Designing a minibinder for a Coxiella burnetii DUF4440 protein

The target is a DUF4440 domain-containing protein from Coxiella burnetii, and the sequence used may be one domain of it.

Target sequence: MDSLFKKIFENEKKLLDPKNYLDEITELLADDFIEIGSSGHVYYRNDVIFQLSNLNIQEIKILNFEAKLVEKNIVLVLYKAEKKISNSNVTQISFRSSLWKRVKGTWKIIFHQGTLET

Starting binder, 63 residues: MSVVEEFIERAKEAGSFEEVVEILKEYIPEIDEETGQDLGYFFYWEMGRPDFILAYRALKAEQ

Predicted complex (target, then binder):
Amino acid sequence: MDSLFKKIFENEKKLLDPKNYLDEITELLADDFIEIGSSGHVYYRNDVIFQLSNLNIQEIKILNFEAKLVEKNIVLVLYKAEKKISNSNVTQISFRSSLWKRVKGTWKIIFHQGTLET
Amino acid sequence: MSVVEEFIERAKEAGSFEEVVEILKEYIPEIDEETGQDLGYFFYWEMGRPDFILAYRALKAEQ
């Protein structure tokens, strides 16, 4: 895997592990960041920071990670996320997409969306 | 079916977040911190109910 794509993959993992990476996550989120959850609810940067600061999420698995440089400063990311709810047989599976943009030498996430596996 | 699965099924049928919180009150003794965090993420991500984690914390603190 390309060295840039490896770095973006590690950053995607940090976004899914907020208890350990909250300070880094706030630097990874672009000012105009938008997230659309599997519900279709739209969250903006401050909404997402609020949620991640209040959640101690256990183990979300990233499967089938793909990244594509769609132009010099923009990477498209696709992956499958798998999360089991503790003390249950409920497993959430969603297909995720992200857009990363290089801003003043630093790669930031500008968009994240997921849909549920049906 | 686990107690947690039972809660999720009832909460999905709820017509309002207020109703989700009333159901959660019944289950709060059975939901440990790890599960509560997972449910917080579930309701935020899948159900568009971002306030769940705060309701869980408030109810847990009342125990």
């Amino acid at each position: 895997m390309d060295s840039l794509f490896k770095k973006i993959f590690e950053n995607e993992k940090k976004l899914l592990d907020p208890k350990n990476y909250l300070d880094e996550i706030t630097e990874l989120l672009a000012d105009d960041f938008i997230e659309i959850g599997s519900s279709g609810h739209v969250y903006y940067r401050n909404d997402v920071i609020f949620q991640l600061s209040n959640l101690n999420i256990q183990e979300i698995k990233i499967l089938n990670f793909e990244a594509k440089l769609v132009e010099k400063n923009i990477v498209l990311v696709l992956y499958k996320a798998e999360k089991k709810i503790s003390n249950s047989n409920v497993t959430q599976i969603s297909f995720r997409s992200s857009l990363w943009k290089r801003v003043k030498g630093t790669w930031k996430i500008i968009f994240h969306q997921g849909t549920l596996e049906t | 079916m686990s107690v947690v699965e039972e809660f999720i099924e009832r909460a999905k049928e709820a017509g309002s977040f207020e109703e989700v919180v009333e159901i959660l009150k019944e289950y709060i003794p059975e939901i440990d911190e790890e599960t509560g965090q997972d449910l917080g993420y579930f309701f935020y991500w899948e159900m568009g109910r971002p306030d769940f984690i705060l309701a869980y914390r408030a109810l847990k603190a009342e125990q």

The site spans several target strands, a helix bearing F50, Q51 and N54, and loops around residues 38–39, 55–60 and 85–90. All structures and binding outcomes here are model predictions, and experiments could show something different. Each mutant is made from and compared with the template, the best design so far. Mutations always refer to binder residues.

Problem: Binder I8, in helix 1, rests against target V90. What does I8F do?

Solution: The mutant is expected to be a weaker binder, so the template stands. F8 reaches target I85 as well as V90, but binder S2, V4 and E5 lose contacts with target N87 and S88. The larger ring may nudge helix 1 away from that loop.

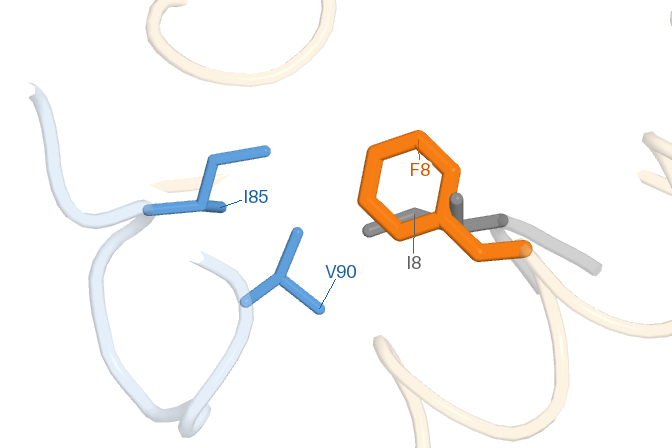
I8F beside target I85 and V90, with the old side chain gray, the new one orange and target residues blue. Each close-up shows one of several predicted models, with close polar atoms joined by dashes; the discussion ignores those that don't recur across predictions.

Problem: Binder E46, in helix 3, hydrogen-bonds to target Q92 and lies against Q92 and L116. How does E46Q compare?

Solution: It is about as likely to bind, by the model, and is not adopted. Q46 keeps the Q92 bond and L116 contact, although binder W45 loses a bond to target S38. The negative charge seems dispensable when a similarly shaped amide can supply the hydrogen bond.

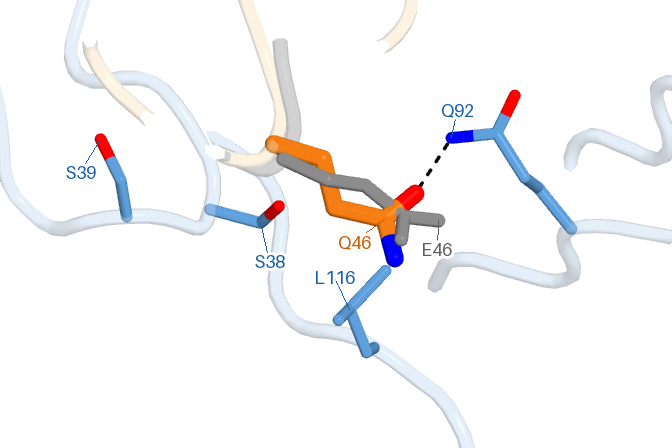
E46Q with target S38, S39, Q92 and L116.

Problem: In helix 3, binder Y44 bonds to target E35 and Y43 and touches Q51. Binder W45 lies across target E35, G37, S38, R96, H112 and G114, and bonds to S38 and S39. What follows from Y44G with W45Y?

Solution: This mutant is far less likely to bind, by the model, and is set aside. It cannot be placed reliably on the target. Removing one ring and shrinking the other probably costs much buried surface, though their shares cannot be separated.

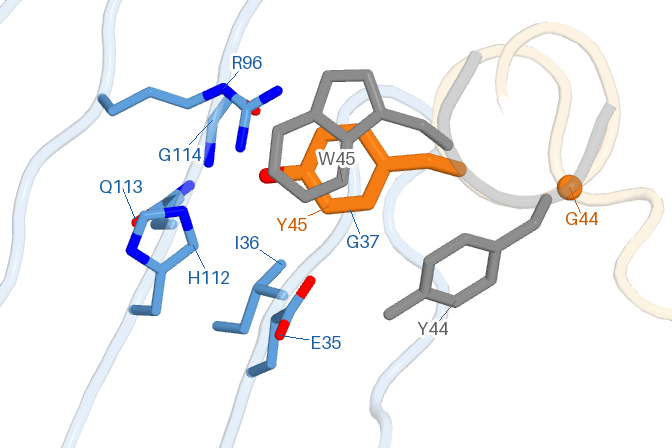
Y44G and W45Y with target E35, G37, R96, H112 and G114.

Problem: In helix 4, binder P50 touches target Y43 and bonds through its backbone to Q51, while binder I53 touches target N54 and L55. What about P50K with I53V?

Solution: A much weaker binder is expected, and the template stays. K50 touches only target F50, and the shorter V53 only L55. Helix 4 may fit the target helix less closely, but either mutation could be responsible.

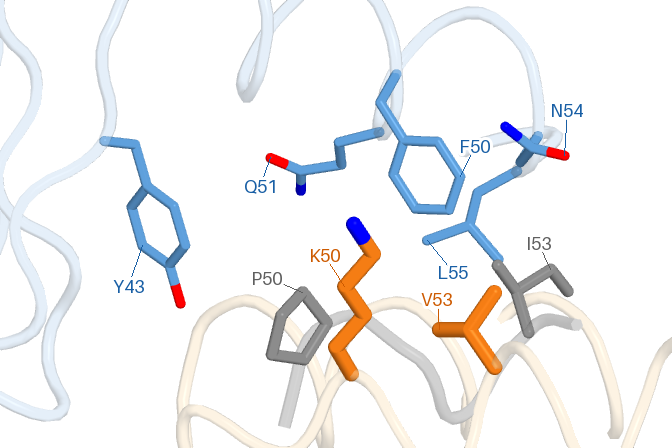
P50K and I53V with target Y43, F50, Q51, N54 and L55.

Problem: In helix 3, binder Q37 touches target L55 and N56 and bonds to the N56 backbone. Binder D38 forms a salt bridge with target K83, bonds to S86 and touches I85. How does Q37N with D38F fare?

Solution: The pair is expected to be a far weaker binder and is dropped. N37 merely touches target N56, and F38 lies against K83 and I85. The salt bridge and hydrogen bonds at both positions are gone, a plausible cause that cannot be assigned to one mutation.

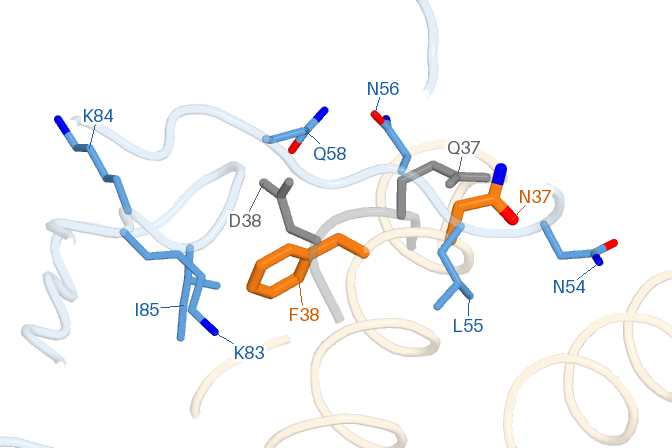
Q37N and D38F with target L55, N56, K83 and I85.

Problem: Binder D38 engages target K83, I85 and S86, and binder P50 meets target Y43 and Q51. What happens with D38N and P50K?

Solution: By the model, this mutant is much less likely to bind, so neither mutation is kept. No dependable bound arrangement emerges. Asparagine cannot form a salt bridge with target K83, which may matter, but P50K also featured in an earlier weakened mutant and clouds that reading.

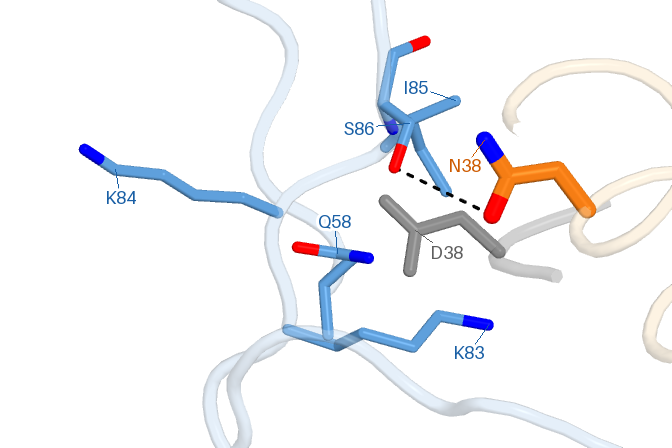
D38N with target K83, I85 and S86.

Problem: Binder E34, in helix 3, touches target Q58 and hydrogen-bonds to S86. What does the charge reversal E34R do?

Solution: The mutant is expected to be a stronger binder and becomes the template. R34 leaves target S86 and bonds to Q58 and the N56 backbone, while binder P50 gains contact with target Q51. Arginine's reach and hydrogen-bond donors apparently suit this loop well enough to offset the nearby positive charge of target K83.

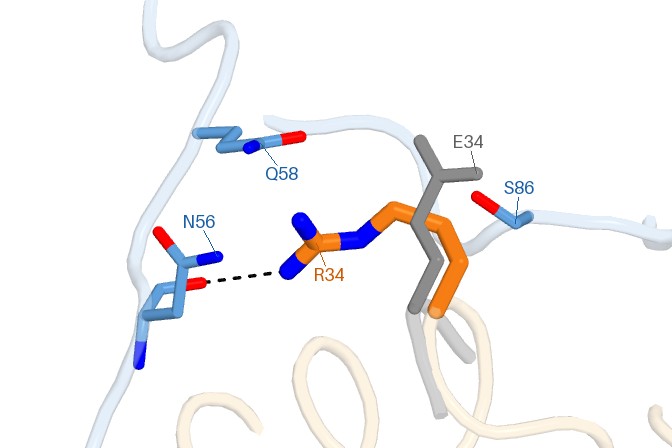
E34R with target N56, Q58 and S86.

Problem: Binder E5, in helix 1, lies against target S88 and N89 and bonds to the N89 backbone. What is the effect of E5V?

Solution: It is expected to be a much weaker binder, and the E34R template remains. V5 only grazes target S88, N89 and V90, and binder W45 loses contacts with target S38 and H112. A short, nonpolar side chain probably serves this polar loop poorly.

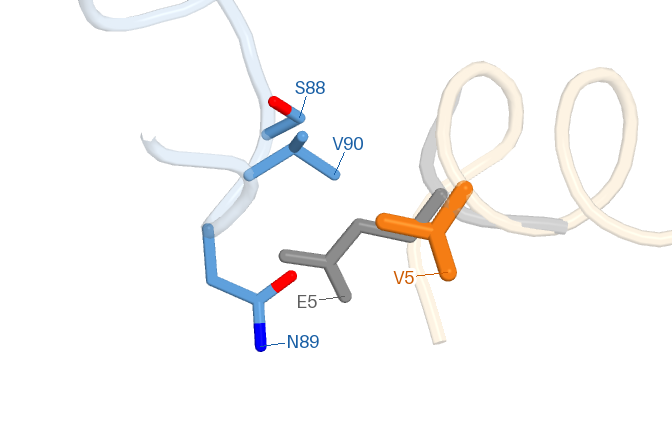
E5V with target S88, N89 and V90.

Problem: Binder T35, in helix 3, hydrogen-bonds to target N87 and the S86 backbone. How does T35I fare?

Solution: The model makes it far less likely to bind, so T35 stays. I35 touches both target residues but bonds to neither, and binder V4 and D32 lose their contacts with target N87. The threonine hydroxyl seems to support a polar network that isoleucine cannot join.

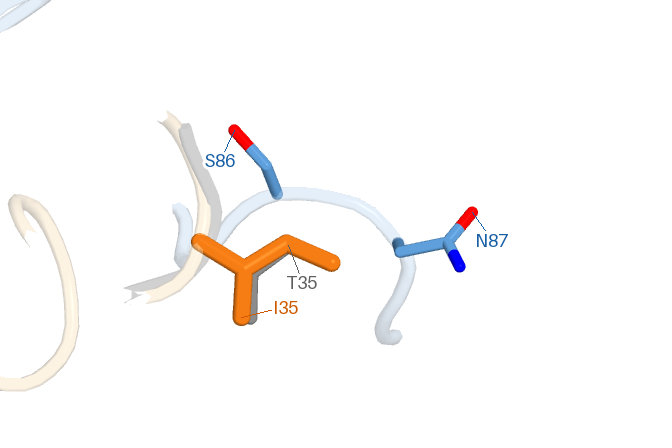
T35I with target S86 and N87.

Problem: Binder E5 contacts target S88 and N89. What does E5P do?

Solution: A far weaker binder is expected, and the mutation is discarded. P5 touches target V90 instead, with no bond to N89. Proline lacks a polar side chain and may also distort the start of helix 1.

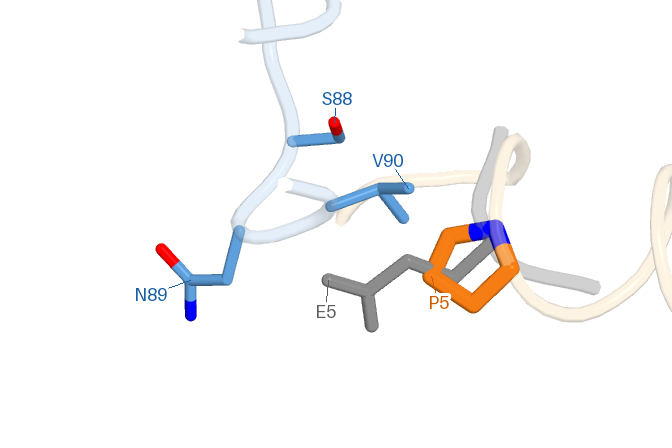
E5P with target S88, N89 and V90.

Problem: Binder R49, in the loop between helices 3 and 4, only brushes target Y43. What comes of R49G?

Solution: The mutant is much less likely to bind, by the model, and R49 is retained. Its position on the target becomes uncertain. The faint original contact does not explain this; glycine may loosen the turn that positions helix 4.

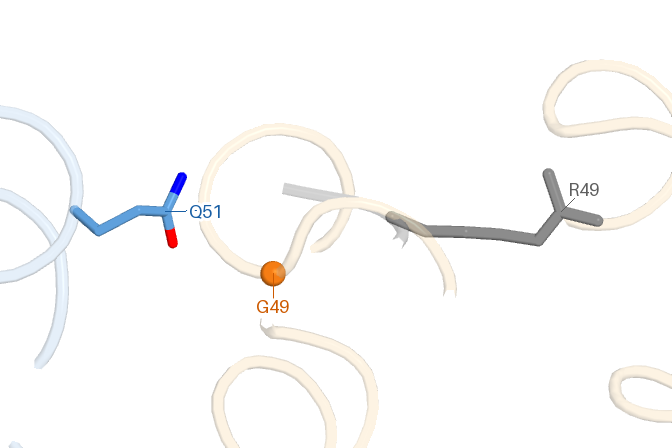
R49G, laid onto the template's pose, near target Q51.

Problem: Binder M47, at the end of helix 3, makes slight contact with target S39. How does M47N compare?

Solution: It is expected to be a weaker binder and is not kept. N47 is similarly marginal against target S39, while binder I8 and Y41 lose contact with target V90 and L55, respectively. The local contacts offer no explanation, but asparagine favors helices less than methionine does.

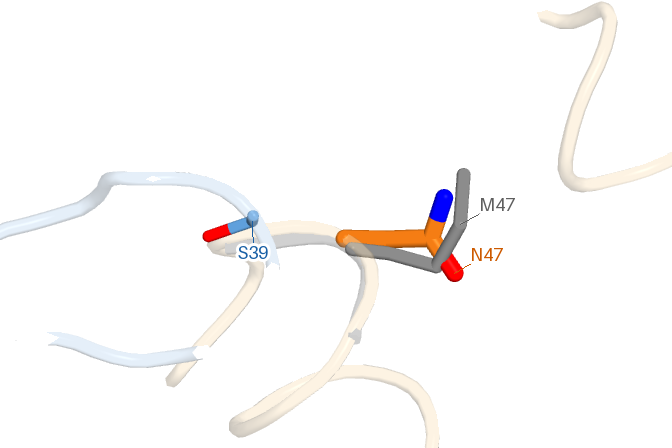
M47N near target S39.

Problem: Binder Y44 bonds to target E35 and Y43 and lies against Y43 and Q51. What does Y44N do alone?

Solution: By the model, it is far less likely to bind, and the template is unchanged. No reliable complex is found. With binder W45 untouched, this isolates position 44: a small polar group probably cannot both fill the ring's space and reach target E35.

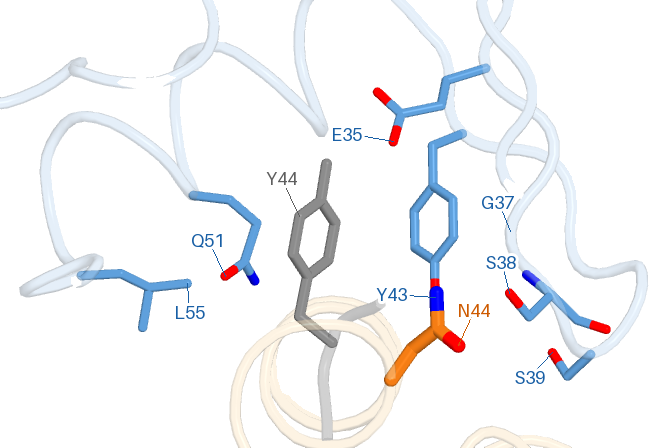
Y44N with target E35, Y43, Q51 and L55.

Problem: Binder E5 bonds to the backbone of target N89, and binder Q37 to that of target N56. What happens with E5L and Q37S?

Solution: The mutant is expected to be a much weaker binder and is passed over. S37 preserves the N56 contacts, whereas L5 trades target S88 and N89 for V90, and binder S2 and I8 lose contacts. Given E5V and E5P, another nonpolar residue at position 5 is the likelier cause, though Q37S is untested alone.

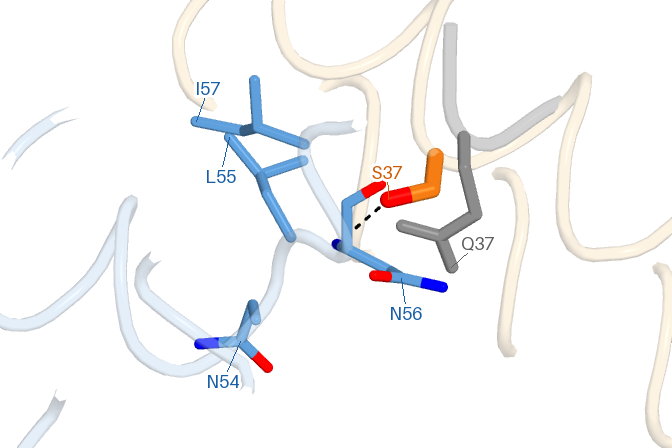
Q37S with target N54, L55, N56 and I57.

Problem: Binder L39, in helix 3, rests on target I85. What does L39Q do?

Solution: This mutant is far less likely to bind, by the model, so leucine stays. There is no trustworthy placement on the target. A polar amide probably suits the greasy I85 surface poorly and may also disturb the binder's own core.

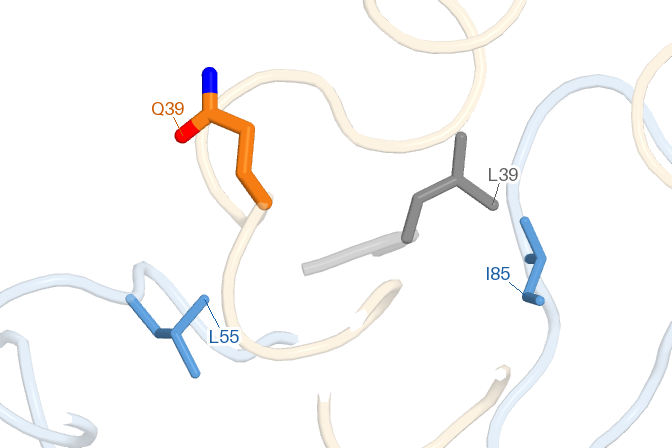
L39Q, laid onto the template's pose, with target L55 and I85.

Problem: Binder E5 meets target S88 and N89, and binder P50 meets target Y43 and Q51. How does E5N with P50W fare?

Solution: A stronger binder is expected, and both mutations enter the template. N5 bonds to both the backbone and side chain of target N89, and W50 lies against target F50 and Q51. Binder F42 and Y44 gain bonds to target Q92 and Q51, respectively, though some other contacts lapse. An amide suits the polar loop and a broad ring suits target F50, but neither mutation can be credited alone.

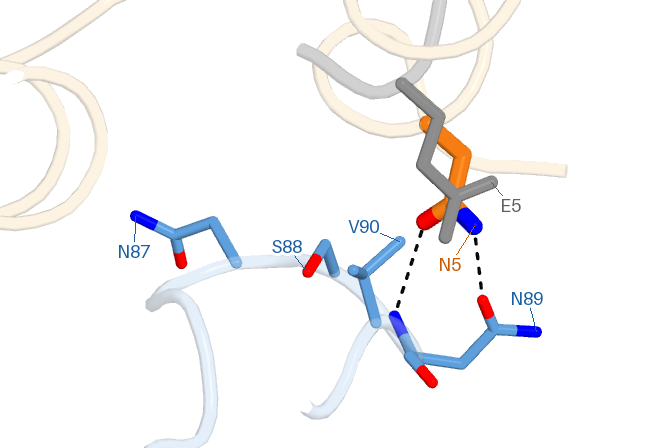
E5N with target N87, S88, N89 and V90.

Problem: Binder F42, in helix 3, lies against target I85 and Q92 and bonds to Q92 through its backbone. What is the effect of F42M?

Solution: The mutant is expected to be a weaker binder, so F42 remains. M42 scarcely reaches either target residue. Flexible methionine probably fills this space less well than a flat, rigid ring.

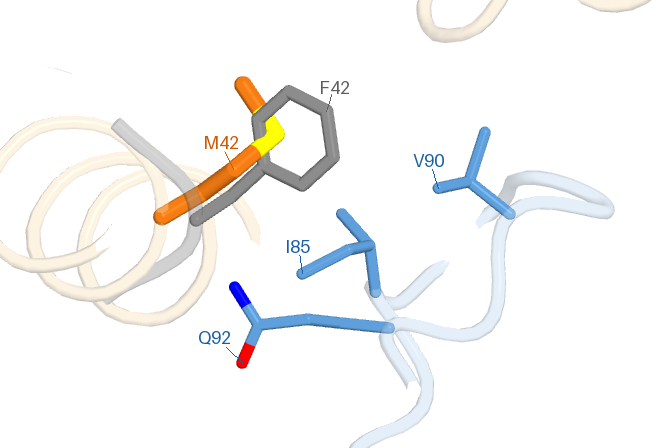
F42M with target I85, V90 and Q92.

The best design overall carries E5N, E34R and P50W. It is expected to be a much stronger binder than the starting design, and its interface is predicted with confidence. In this complex, binder R34 forms a salt bridge with target E59.

Final sequence: MSVVNEFIERAKEAGSFEEVVEILKEYIPEIDERTGQDLGYFFYWEMGRWDFILAYRALKAEQ

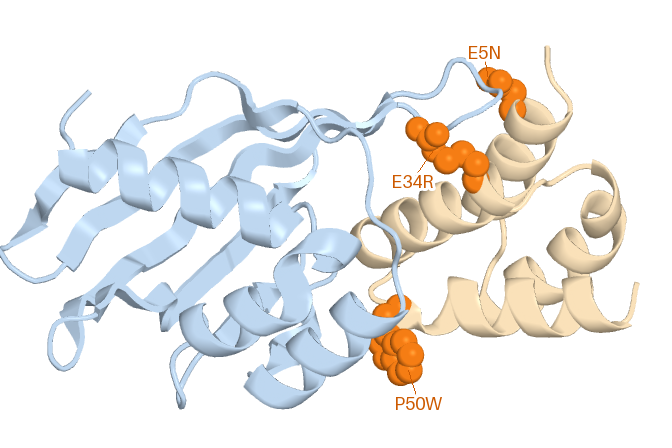
The final complex, with the target pale blue, the binder pale orange and side chains that differ from the start as orange spheres.

The predictions favor an interface built on binder helix 3, with a nonpolar L39 against target I85, an aromatic F42 against I85 and Q92, and tyrosine at 44 reaching E35, Y43 and Q51. Binder W45 covers target G37, S38, R96 and G114, and binder D38 pairs with target K83; both look worth keeping, although neither is mutated alone. Binder Y41, which bonds to target R96, is untested.

Along the target's loops, the predictions favor hydrogen-bonding side chains on the binder: arginine at 34, threonine at 35, and asparagine or glutamate at 5. Position 46 accepts glutamate or glutamine, and tryptophan at 50 is supported only alongside N5. They disfavor nonpolar residues at 5 and 35, phenylalanine at 8, glutamine at 39, and loss of the rings at 42 and 44, with lysine at 50 also suspect. They also favor keeping binder M47 and R49, which hardly touch the target but may help hold the binder's shape.